Mutations in an antibody Fv designed against a Nostoc AMP-binding enzyme

The target was an AMP-binding enzyme from an unclassified Nostoc, possibly a single domain of it: MEVEQCLYRHEAVLECAVIAIPHAKRGEVPKAFVTLKEGAQVTEQELIQFCRYQIAAFKCPTTIEFTTLPKTSTGKIQKYLLREKEWVGYEKRIYGG

The starting Fv, with its heavy and light chains each numbered sequentially, was: VH: QVQLQQPGTELVNPGASLKMSCKTSGYIETWDWVHWVKQTPGQGLEWIGAIDPGEGQISYSQKFKGKATLTTDTSSSTAYMQLSSLTSEDSAVYYCARVLHDSLAYWGQGTSVTVSS VL: QIVLTQSPSSLAVSVGEKVTLSCKSSQSVYDELLGRDDLAWYQQKSGRSPKLLLHWASRQESGVPDRFTGSGSGTDFTLTISSVKAEDLAVYYCQQADDDTITFGGGTKLEIK

Modelled complex:
């Protein structure tokens, strides 16, 4: 939520979602999924650095995937579909749901 | 930049059916859900339903089940709404709209439907 | 079925006055999974399509003047116009969205004296 609010401040960001994903050493790390506005160009590192100027480094996404987001008919982002894809191969869900 | 084009005015007889179009142009990465909204003079906005042109899924407001039928033609980027068994209560402006951030961010100009007596 | 009740139904104010419009929901519109209220505000001028002003209760759309602010959470929401201009003559609607349905409030008509 705080990370998503930060990303939404960037002029290139149309939509975003942040979830916890598996990490071999840290257990879980933040990953952002971002849809860019038409014609916008920004790199993963630029967006991560943009967040680092505004929030604590450990909260910032470790990776950013540029993609479209799965949504309901009313436009609500379906984070569970993103989590299911990222947690393939795990029998117990660490993110608490 | 996203534009939704609708015919402006339709005059129809009671008991007839009317099929109206909503053509999308401008920047959207993919075809996404098209929503339909009715506005009767003096009565505000009523949500009718929505259609996903990709998989063909449809959601209807309970009030409009049996009255409205939503379809699409992906080759022309056009969504359609058909209203059946028209009465004077169906005289209204009908908007199509598209969603961003859980909200109807992009609206057509509306089709003004008059059902003559 | 969520019902949105807007008040007042109409009001008339002078240019420069502060206006507060209410939208009350029959049940919470807070989305716990996404961490935000799924409530929007629209402005509709006569003869035109609705224009989205705010989404997620308080987030301004691009190009919306700063005098339009949203507040509230859960069931009680407010649209505030800090200093009304003549061009603000319109009907204002609130709207909620759940996963697959949308509901509008009845609207508040704002007139300028």
């Amino acid at each position: 939520m705080e990370v998503e609010q930060c990303l939404y401040r960037h002029e290139a960001v149309l939509e975003c979602a942040v979830i916890a994903i598996p990490h071999a050493k840290r257990g879980e790390v933040p990953k952002a999924f971002v849809t860019l506005k038409e014609g916008a160009q920004v790199t993963e590192q630029e967006l991560i650095q943009f967040c680092r100027y505004q929030i604590a480094a450990f909260k910032c996404p470790t990776t950013i995937e540029f993609t479209t987001l799965p949504k309901t008919s009313t436009g609500k982002i379906q984070k569970y579909l993103l989590r299911e894809k990222e947690w393939v191969g795990y029998e117990k869900r660490i993110y608490g749901g | 930049q996203v534009q939704l084009q609708q015919p402006g005015t339709e005059l129809v007889n009671p008991g007839a059916s009317l099929k109206m179009s909503c053509k999308t142009s401008g920047y959207i990465e993919t075809w996404d859900w098209v929503h339909w909204v009715k506005q009767t003079p003096g009565q505000g906005l009523e949500w009718i339903g929505a259609i996903d042109p990709g998989e063909g899924q449809i959601s209807y407001s309970q009030k409009f089940k049996g009255k409205a039928t939503l379809t699409t033609d992906t080759s022309s980027s056009t969504a359609y709404m058909q209203l059946s068994s028209l009465t004077s209560e169906d005289s209204a402006v009908y908007y199509c709209a598209r969603v961003l951030h859980d909200s109807l961010a992009y609206w057509g100009q509306g089709t003004s439907v008059t059902v003559s007596s | 079925q969520i019902v949105l009740t807007q008040s007042p139904s109409s009001l008339a104010v002078s240019v420069g006055e502060k206006v507060t419009l209410s939208c009350k929901s029959s049940q919470s519109v807070y989305d716990e999974l996404l961490g935000r209220d799924d409530l929007a505000w629209y402005q509709q001028k006569s003869g035109r399509s609705p224009k989205l002003l705010l989404h997620w209760a308080s987030r301004q759309e691009s190009g919306v003047p700063d005098r339009f602010t949203g507040s509230g959470s859960g069931t009680d929401f407010t649209l505030t116009i800090s200093s009304v201009k003549a061009e603000d003559l319109a009907v204002y609607y609130c709207q909620q969205a759940d996963d697959d349905t949308i509901t509008f409030g009845g609207g508040t008509k704002l007139e300028i004296k």

All structures and outcomes described here were computed, so they are plausible predictions that have not been checked by experiment.

The first mutant changed R to E at position 59 of the light chain, in CDR-L2, where the arginine had hydrogen-bonded to the backbone of target Y8. When introduced into this binder, the mutation was predicted to impair binding severely, and the starting design was kept. The mutant could not be placed reliably on the target. Glutamate cannot donate a hydrogen bond to a backbone carbonyl as arginine can, and the reversed charge may have added to the cost.

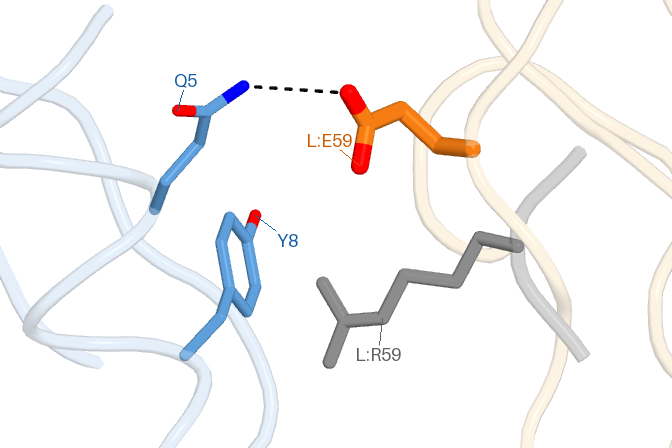
R to E at light position 59 with target Q5 and Y8, showing the old side chain in gray, the new one in orange and target residues in blue. Only one of the repeated predictions is pictured each time, with dashes for its possible hydrogen bonds; a bond that most other predictions lack is treated as absent in the text.

Next came S to R at heavy position 103, in CDR-H3, where the serine only grazed target T74. The predicted affinity of this variant, set against the best design so far, came out far behind, and it was dropped. No dependable bound structure emerged, so I can only suggest that there was too little room for a long, charged side chain.

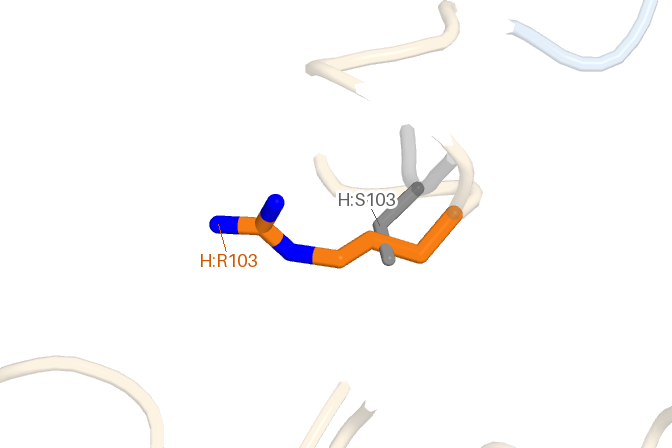
S to R at heavy position 103, with no target residue near enough to be shown.

In CDR-L1, L to Y at light position 34 replaced a leucine that lay against target K76, I77 and K79. With this mutation, modelled binding came out weaker than for the best design so far, so leucine stayed. The tyrosine touched the same residues and added a hydrogen bond to the backbone of target I77. However, light D38, D99 and I102 lost their packing against target K76, T72 and T74, respectively. The larger ring probably made its own contacts at its neighbours' expense.

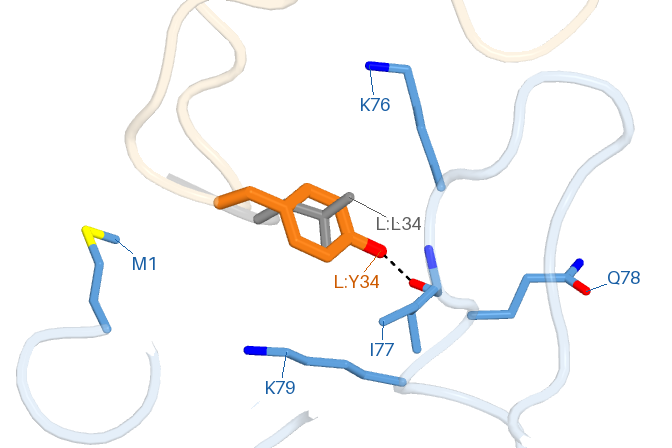
L to Y at light position 34, with target M1, K76, I77, Q78 and K79.

A double mutant combined L to K at heavy position 100 with R to I at light position 59. The leucine, in CDR-H3, had rested on target L14 and E15, while the arginine had bonded to the backbone of target Y8. Together these mutations were predicted to impair binding greatly, and neither was kept. The complex was too uncertain to interpret. Putting a charge against a nonpolar side chain and removing a hydrogen-bond donor could each have hurt, but their effects could not be separated.

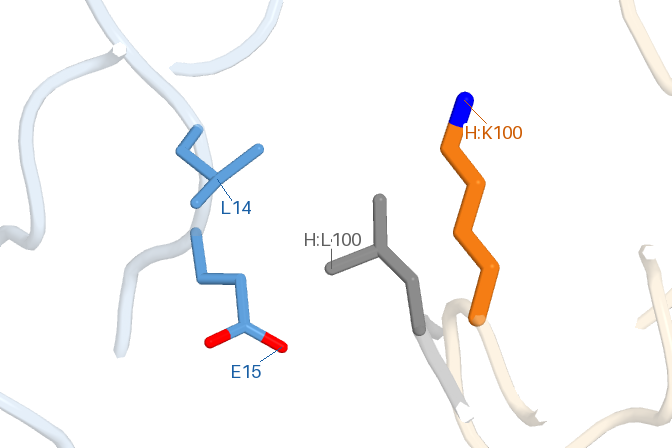
L to K at heavy position 100, with target L14 and E15.

Another CDR-H3 mutation was D to L at heavy position 102. The aspartate had leaned against target K76 and hydrogen-bonded to its backbone. In computed affinity, the leucine variant fell far behind the best design so far and was discarded. It had no trustworthy binding mode, but a likely explanation is that leucine left a polar backbone group without a partner and removed a negative charge beside the lysine.

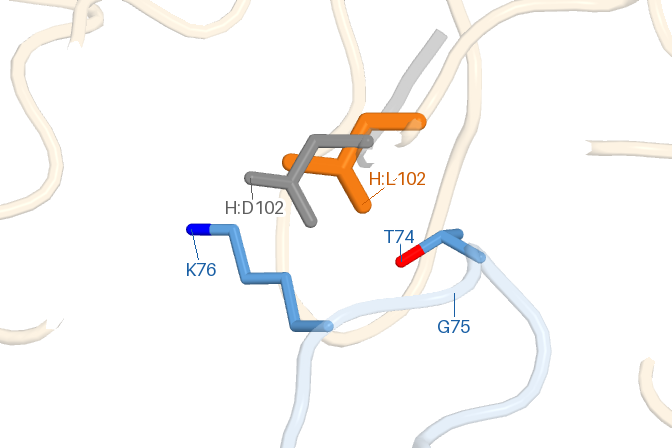
D to L at heavy position 102, with target T74, G75 and K76.

The mutation R to L at light position 59 again replaced the arginine that bonded to the backbone of target Y8. With leucine there, predicted binding was weaker than for the best design so far, which remained the starting Fv. Leucine made no lasting contact with the target. Farther away, the salt bridges from heavy D32 to target K71 and from light D99 to target K76 disappeared, as did the packing of light A97 against target T74. None of the replacements tried at this position could donate a side-chain hydrogen bond, which suggests that the arginine helped to seat the Fv.

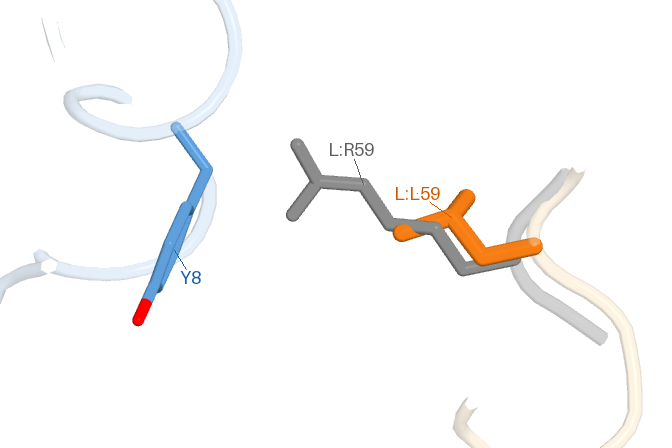
R to L at light position 59, with target Y8.

In CDR-H1, W to N at heavy position 31 replaced a tryptophan that had no persistent contact with the target. Introduced into this binder, the mutation was predicted to improve binding, and the mutant became the best design so far. The asparagine hydrogen-bonded to the backbone of target T72. Heavy Y27 lost its contact with target K37, and heavy D32 and light D99 lost their salt bridges to target K71 and K76. Exchanging an idle aromatic ring for a small amide that could reach the loop backbone apparently outweighed those losses.

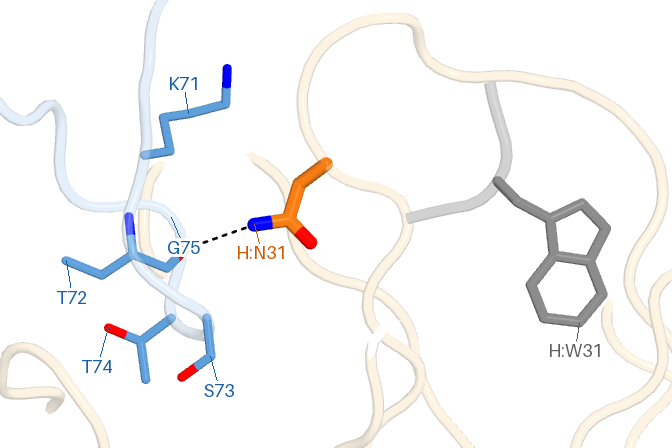
W to N at heavy position 31, with the earlier binder superimposed on the new pose and target K71 through G75 shown.

On that background came D to E at heavy position 102, lengthening the acid that touched target K76 and bonded to its backbone. The variant's expected affinity came out ahead of the best design so far, and the glutamate was carried forward. It packed against target G75 as well as K76, although the backbone hydrogen bond was gone and light D38 no longer packed against that lysine. Taken with the leucine result, this suggested that negative charge or polarity mattered more than that particular bond, and that the extra methylene gave a better fit along the loop.

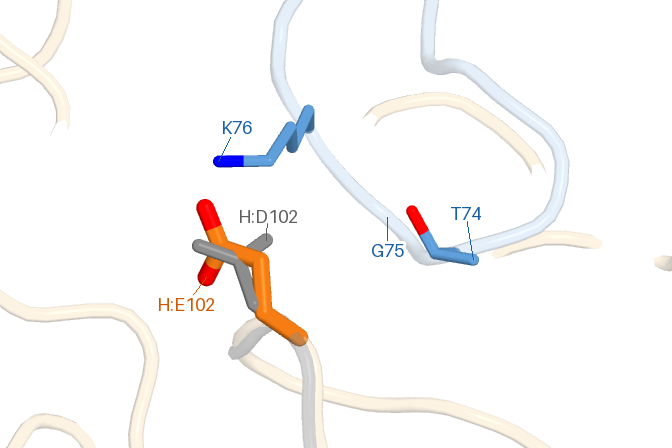
D to E at heavy position 102, with target T74, G75 and K76.

The next mutant changed N to D at heavy position 31, where the asparagine by now bonded to the backbone of both target T72 and S73. With aspartate, computed binding came out about equal to the best design so far, and asparagine was retained. The aspartate had no stable target contact, but the salt bridge between heavy D32 and target K71 returned. That gain may have offset the loss of the amide's hydrogen bonds.

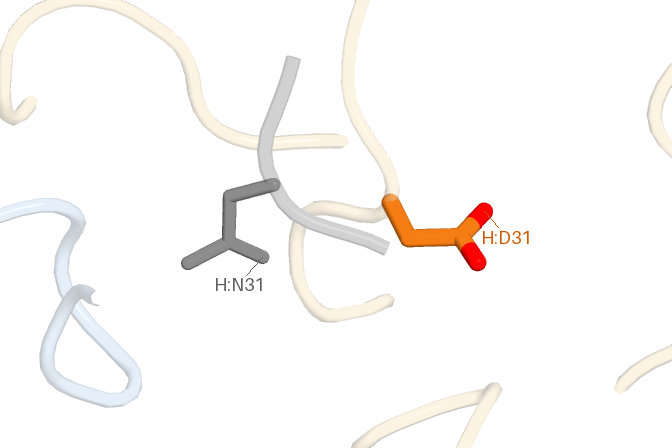
N to D at heavy position 31, with the earlier binder superimposed on the new pose and no target residue near enough to be shown.

Two light-chain mutations were then made together, E to R at position 32 in CDR-L1 and A to R at position 97 in CDR-L3. The glutamate had just brushed target M1, and the alanine had sat against target T74. In this binder, the pair was predicted to weaken binding sharply, and it was rejected. Light R32 found no steady partner, whereas light R97 bonded to the backbone of target T74 and packed against T74 and K76. Heavy V99 gained contact with target G75, and heavy H101 with target Y8 and E15. Against that, heavy H35 and light D99 lost their hydrogen bonds to target S73 and T72, and light L34 came away from target K76. Added bulk and positive charge near that lysine may have disturbed the loop's fit, though neither arginine was tested alone.

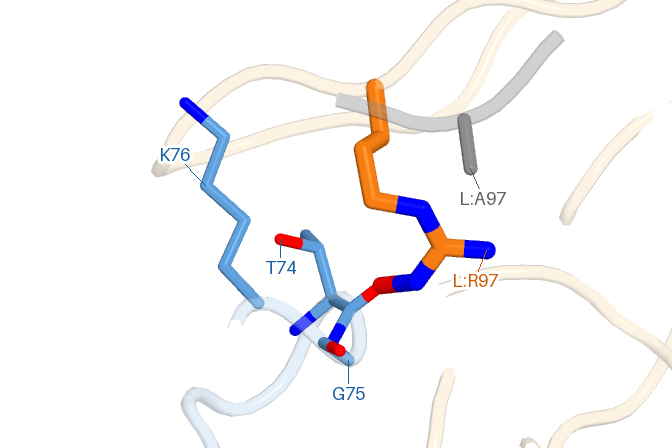
A to R at light position 97, with target T74, G75 and K76.

Another pair joined H to Q at heavy position 35, in CDR-H1, with D to S at light position 38, in CDR-L1. The histidine had bonded to the backbone of target S73 and touched T74, and the aspartate had formed a salt bridge with target K76. Set against the best design so far, this variant came out ahead in predicted affinity, and both mutations were kept. Glutamine preserved the bond to target S73, while serine only skimmed K76. Heavy N31 now hydrogen-bonded to target T68 and the backbone of L69, and the backbone of light A97 bonded to target K76. Contacts were lost between heavy E102 and target G75, light A97 and target T74, and light D99 and target T72. The interface seemed to have resettled favorably, but the gain could not be assigned to either mutation alone.

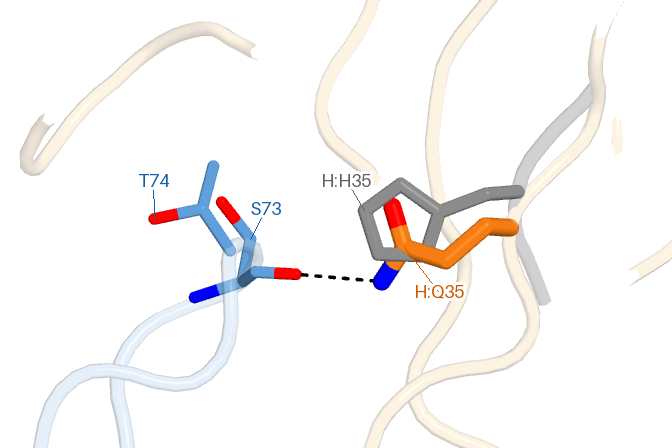
H to Q at heavy position 35, with target S73 and T74.

The following mutant carried S to N at heavy position 59, in CDR-H2, and D to L at light position 98, in CDR-L3. The serine had made marginal contact with target S73, and the aspartate had bonded through its own backbone to target T74. With both mutations, modelled binding was about the same as for the best design so far, and they were not adopted. The asparagine packed against target S73 and hydrogen-bonded to it, and heavy V99 gained contact with target T74. The backbone bond to target K76 passed from light A97 to L98, and the one to target T74 passed to light D99. The light chain thus appeared mainly to have swapped equivalent bonds, though the contacts did not explain why the heavy-chain additions brought no net benefit.

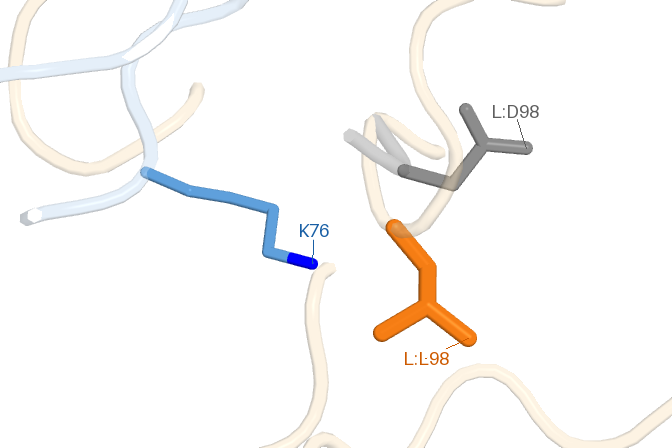
D to L at light position 98, with target K76.

Also in CDR-L3, I to L at light position 102 altered a side chain that rested against target T74. This mutation was predicted to have essentially no effect on binding, so isoleucine stayed. Leucine made the same contact, and the backbone of light D99 gained a hydrogen bond to that threonine. Either isomer probably supplied enough nonpolar surface.

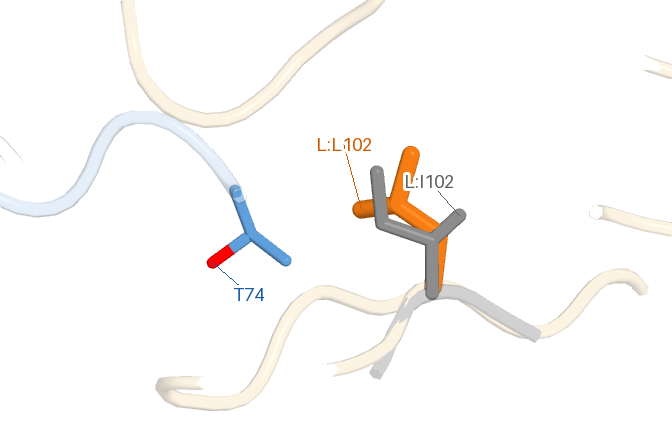
I to L at light position 102, with target T74.

Then L to V at heavy position 100 was paired with L to E at light position 33, in CDR-L1. The heavy-chain leucine had covered target L14 and E15, while the light-chain one scarcely reached target M1 and K79. The variant's computed affinity came out even with the best design so far, which was left unchanged. Valine kept only the contact with target L14. The glutamate formed a salt bridge with target R83, packed against target K79 and bonded to it through its own backbone. Heavy V99 gained contact with target T74 and light S38 bonded to target K76, but heavy N31 lost its bonds to target T68 and L69. Gains on one side of the site may have cancelled losses on the other.

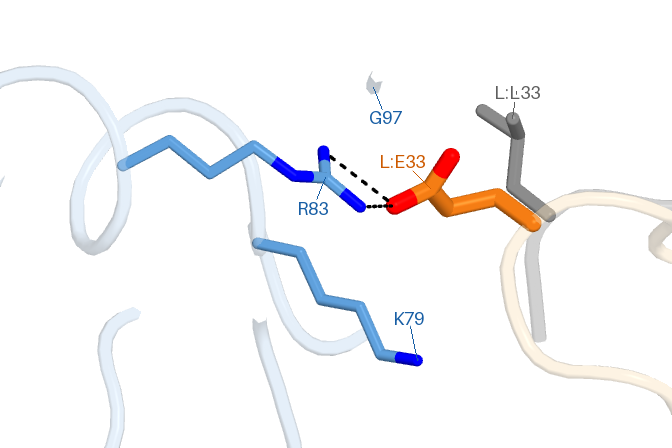
L to E at light position 33, with target K79, R83 and G97.

In CDR-L3, D to P at light position 99 replaced an aspartate that by then had only glancing contact with target T72, S73, T74 and K76. With proline, predicted binding came out roughly level with the best design so far, and the mutation was not kept. Proline packed against target T72 and K76, and its backbone hydrogen-bonded to T72 and T74. Heavy V99 again touched target T74, and light S38 bonded to target K76. The loop seemed to tolerate the rigid ring, but why the added contacts gave no advantage was unclear.

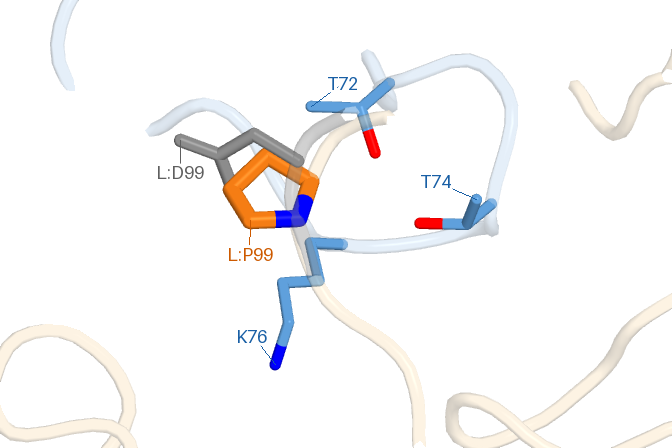
D to P at light position 99, with target T72, T74 and K76.

The best design overall carried W to N at position 31, H to Q at position 35 and D to E at position 102 of the heavy chain, with D to S at position 38 of the light chain. It was predicted to bind far better than the starting Fv, and its interface was modelled with confidence.

Its sequence was: VH: QVQLQQPGTELVNPGASLKMSCKTSGYIETNDWVQWVKQTPGQGLEWIGAIDPGEGQISYSQKFKGKATLTTDTSSSTAYMQLSSLTSEDSAVYYCARVLHESLAYWGQGTSVTVSS VL: QIVLTQSPSSLAVSVGEKVTLSCKSSQSVYDELLGRDSLAWYQQKSGRSPKLLLHWASRQESGVPDRFTGSGSGTDFTLTISSVKAEDLAVYYCQQADDDTITFGGGTKLEIK

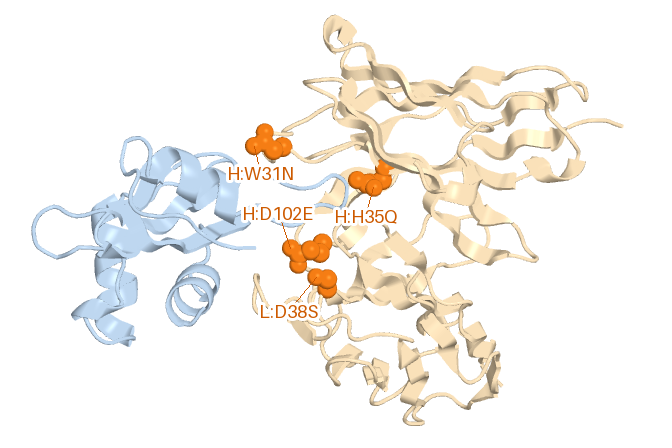
The whole final complex, with the target in pale blue, the binder in pale orange and the side chains that differ from the start as orange spheres.

Taken together, the predictions favored a binder that fitted closely around the target loop from T68 to I77. On the heavy chain, that meant a small polar residue at position 31, a hydrogen-bonding side chain at 35 facing the backbone of target S73, and an acid at 102 beside target K76, preferably glutamate. Heavy Q35 was favored in combination with light S38. In the final complex, light D31 supplied the salt bridge to target K76, and the backbones of light A97 and D98 bonded to target K76 and T74.

Nonpolar packing surrounded these polar contacts. The predictions preferred leucine to tyrosine at light position 34, accepted isoleucine or leucine at light 102, and were consistent with an aliphatic residue at heavy 100 against target L14. Heavy Y27, heavy W33 and light W56 lay against target E38, S73 and Y8, respectively, but were never varied. Arginine was preferred at light position 59, although its bond to target Y8 was not among the final contacts.

The predictions argued against replacing that arginine, putting a hydrophobic residue at heavy 102, or crowding the target loop with large or positively charged side chains. They also gave little reason to chase extra contacts, since a new bond in one place often came with a loss elsewhere.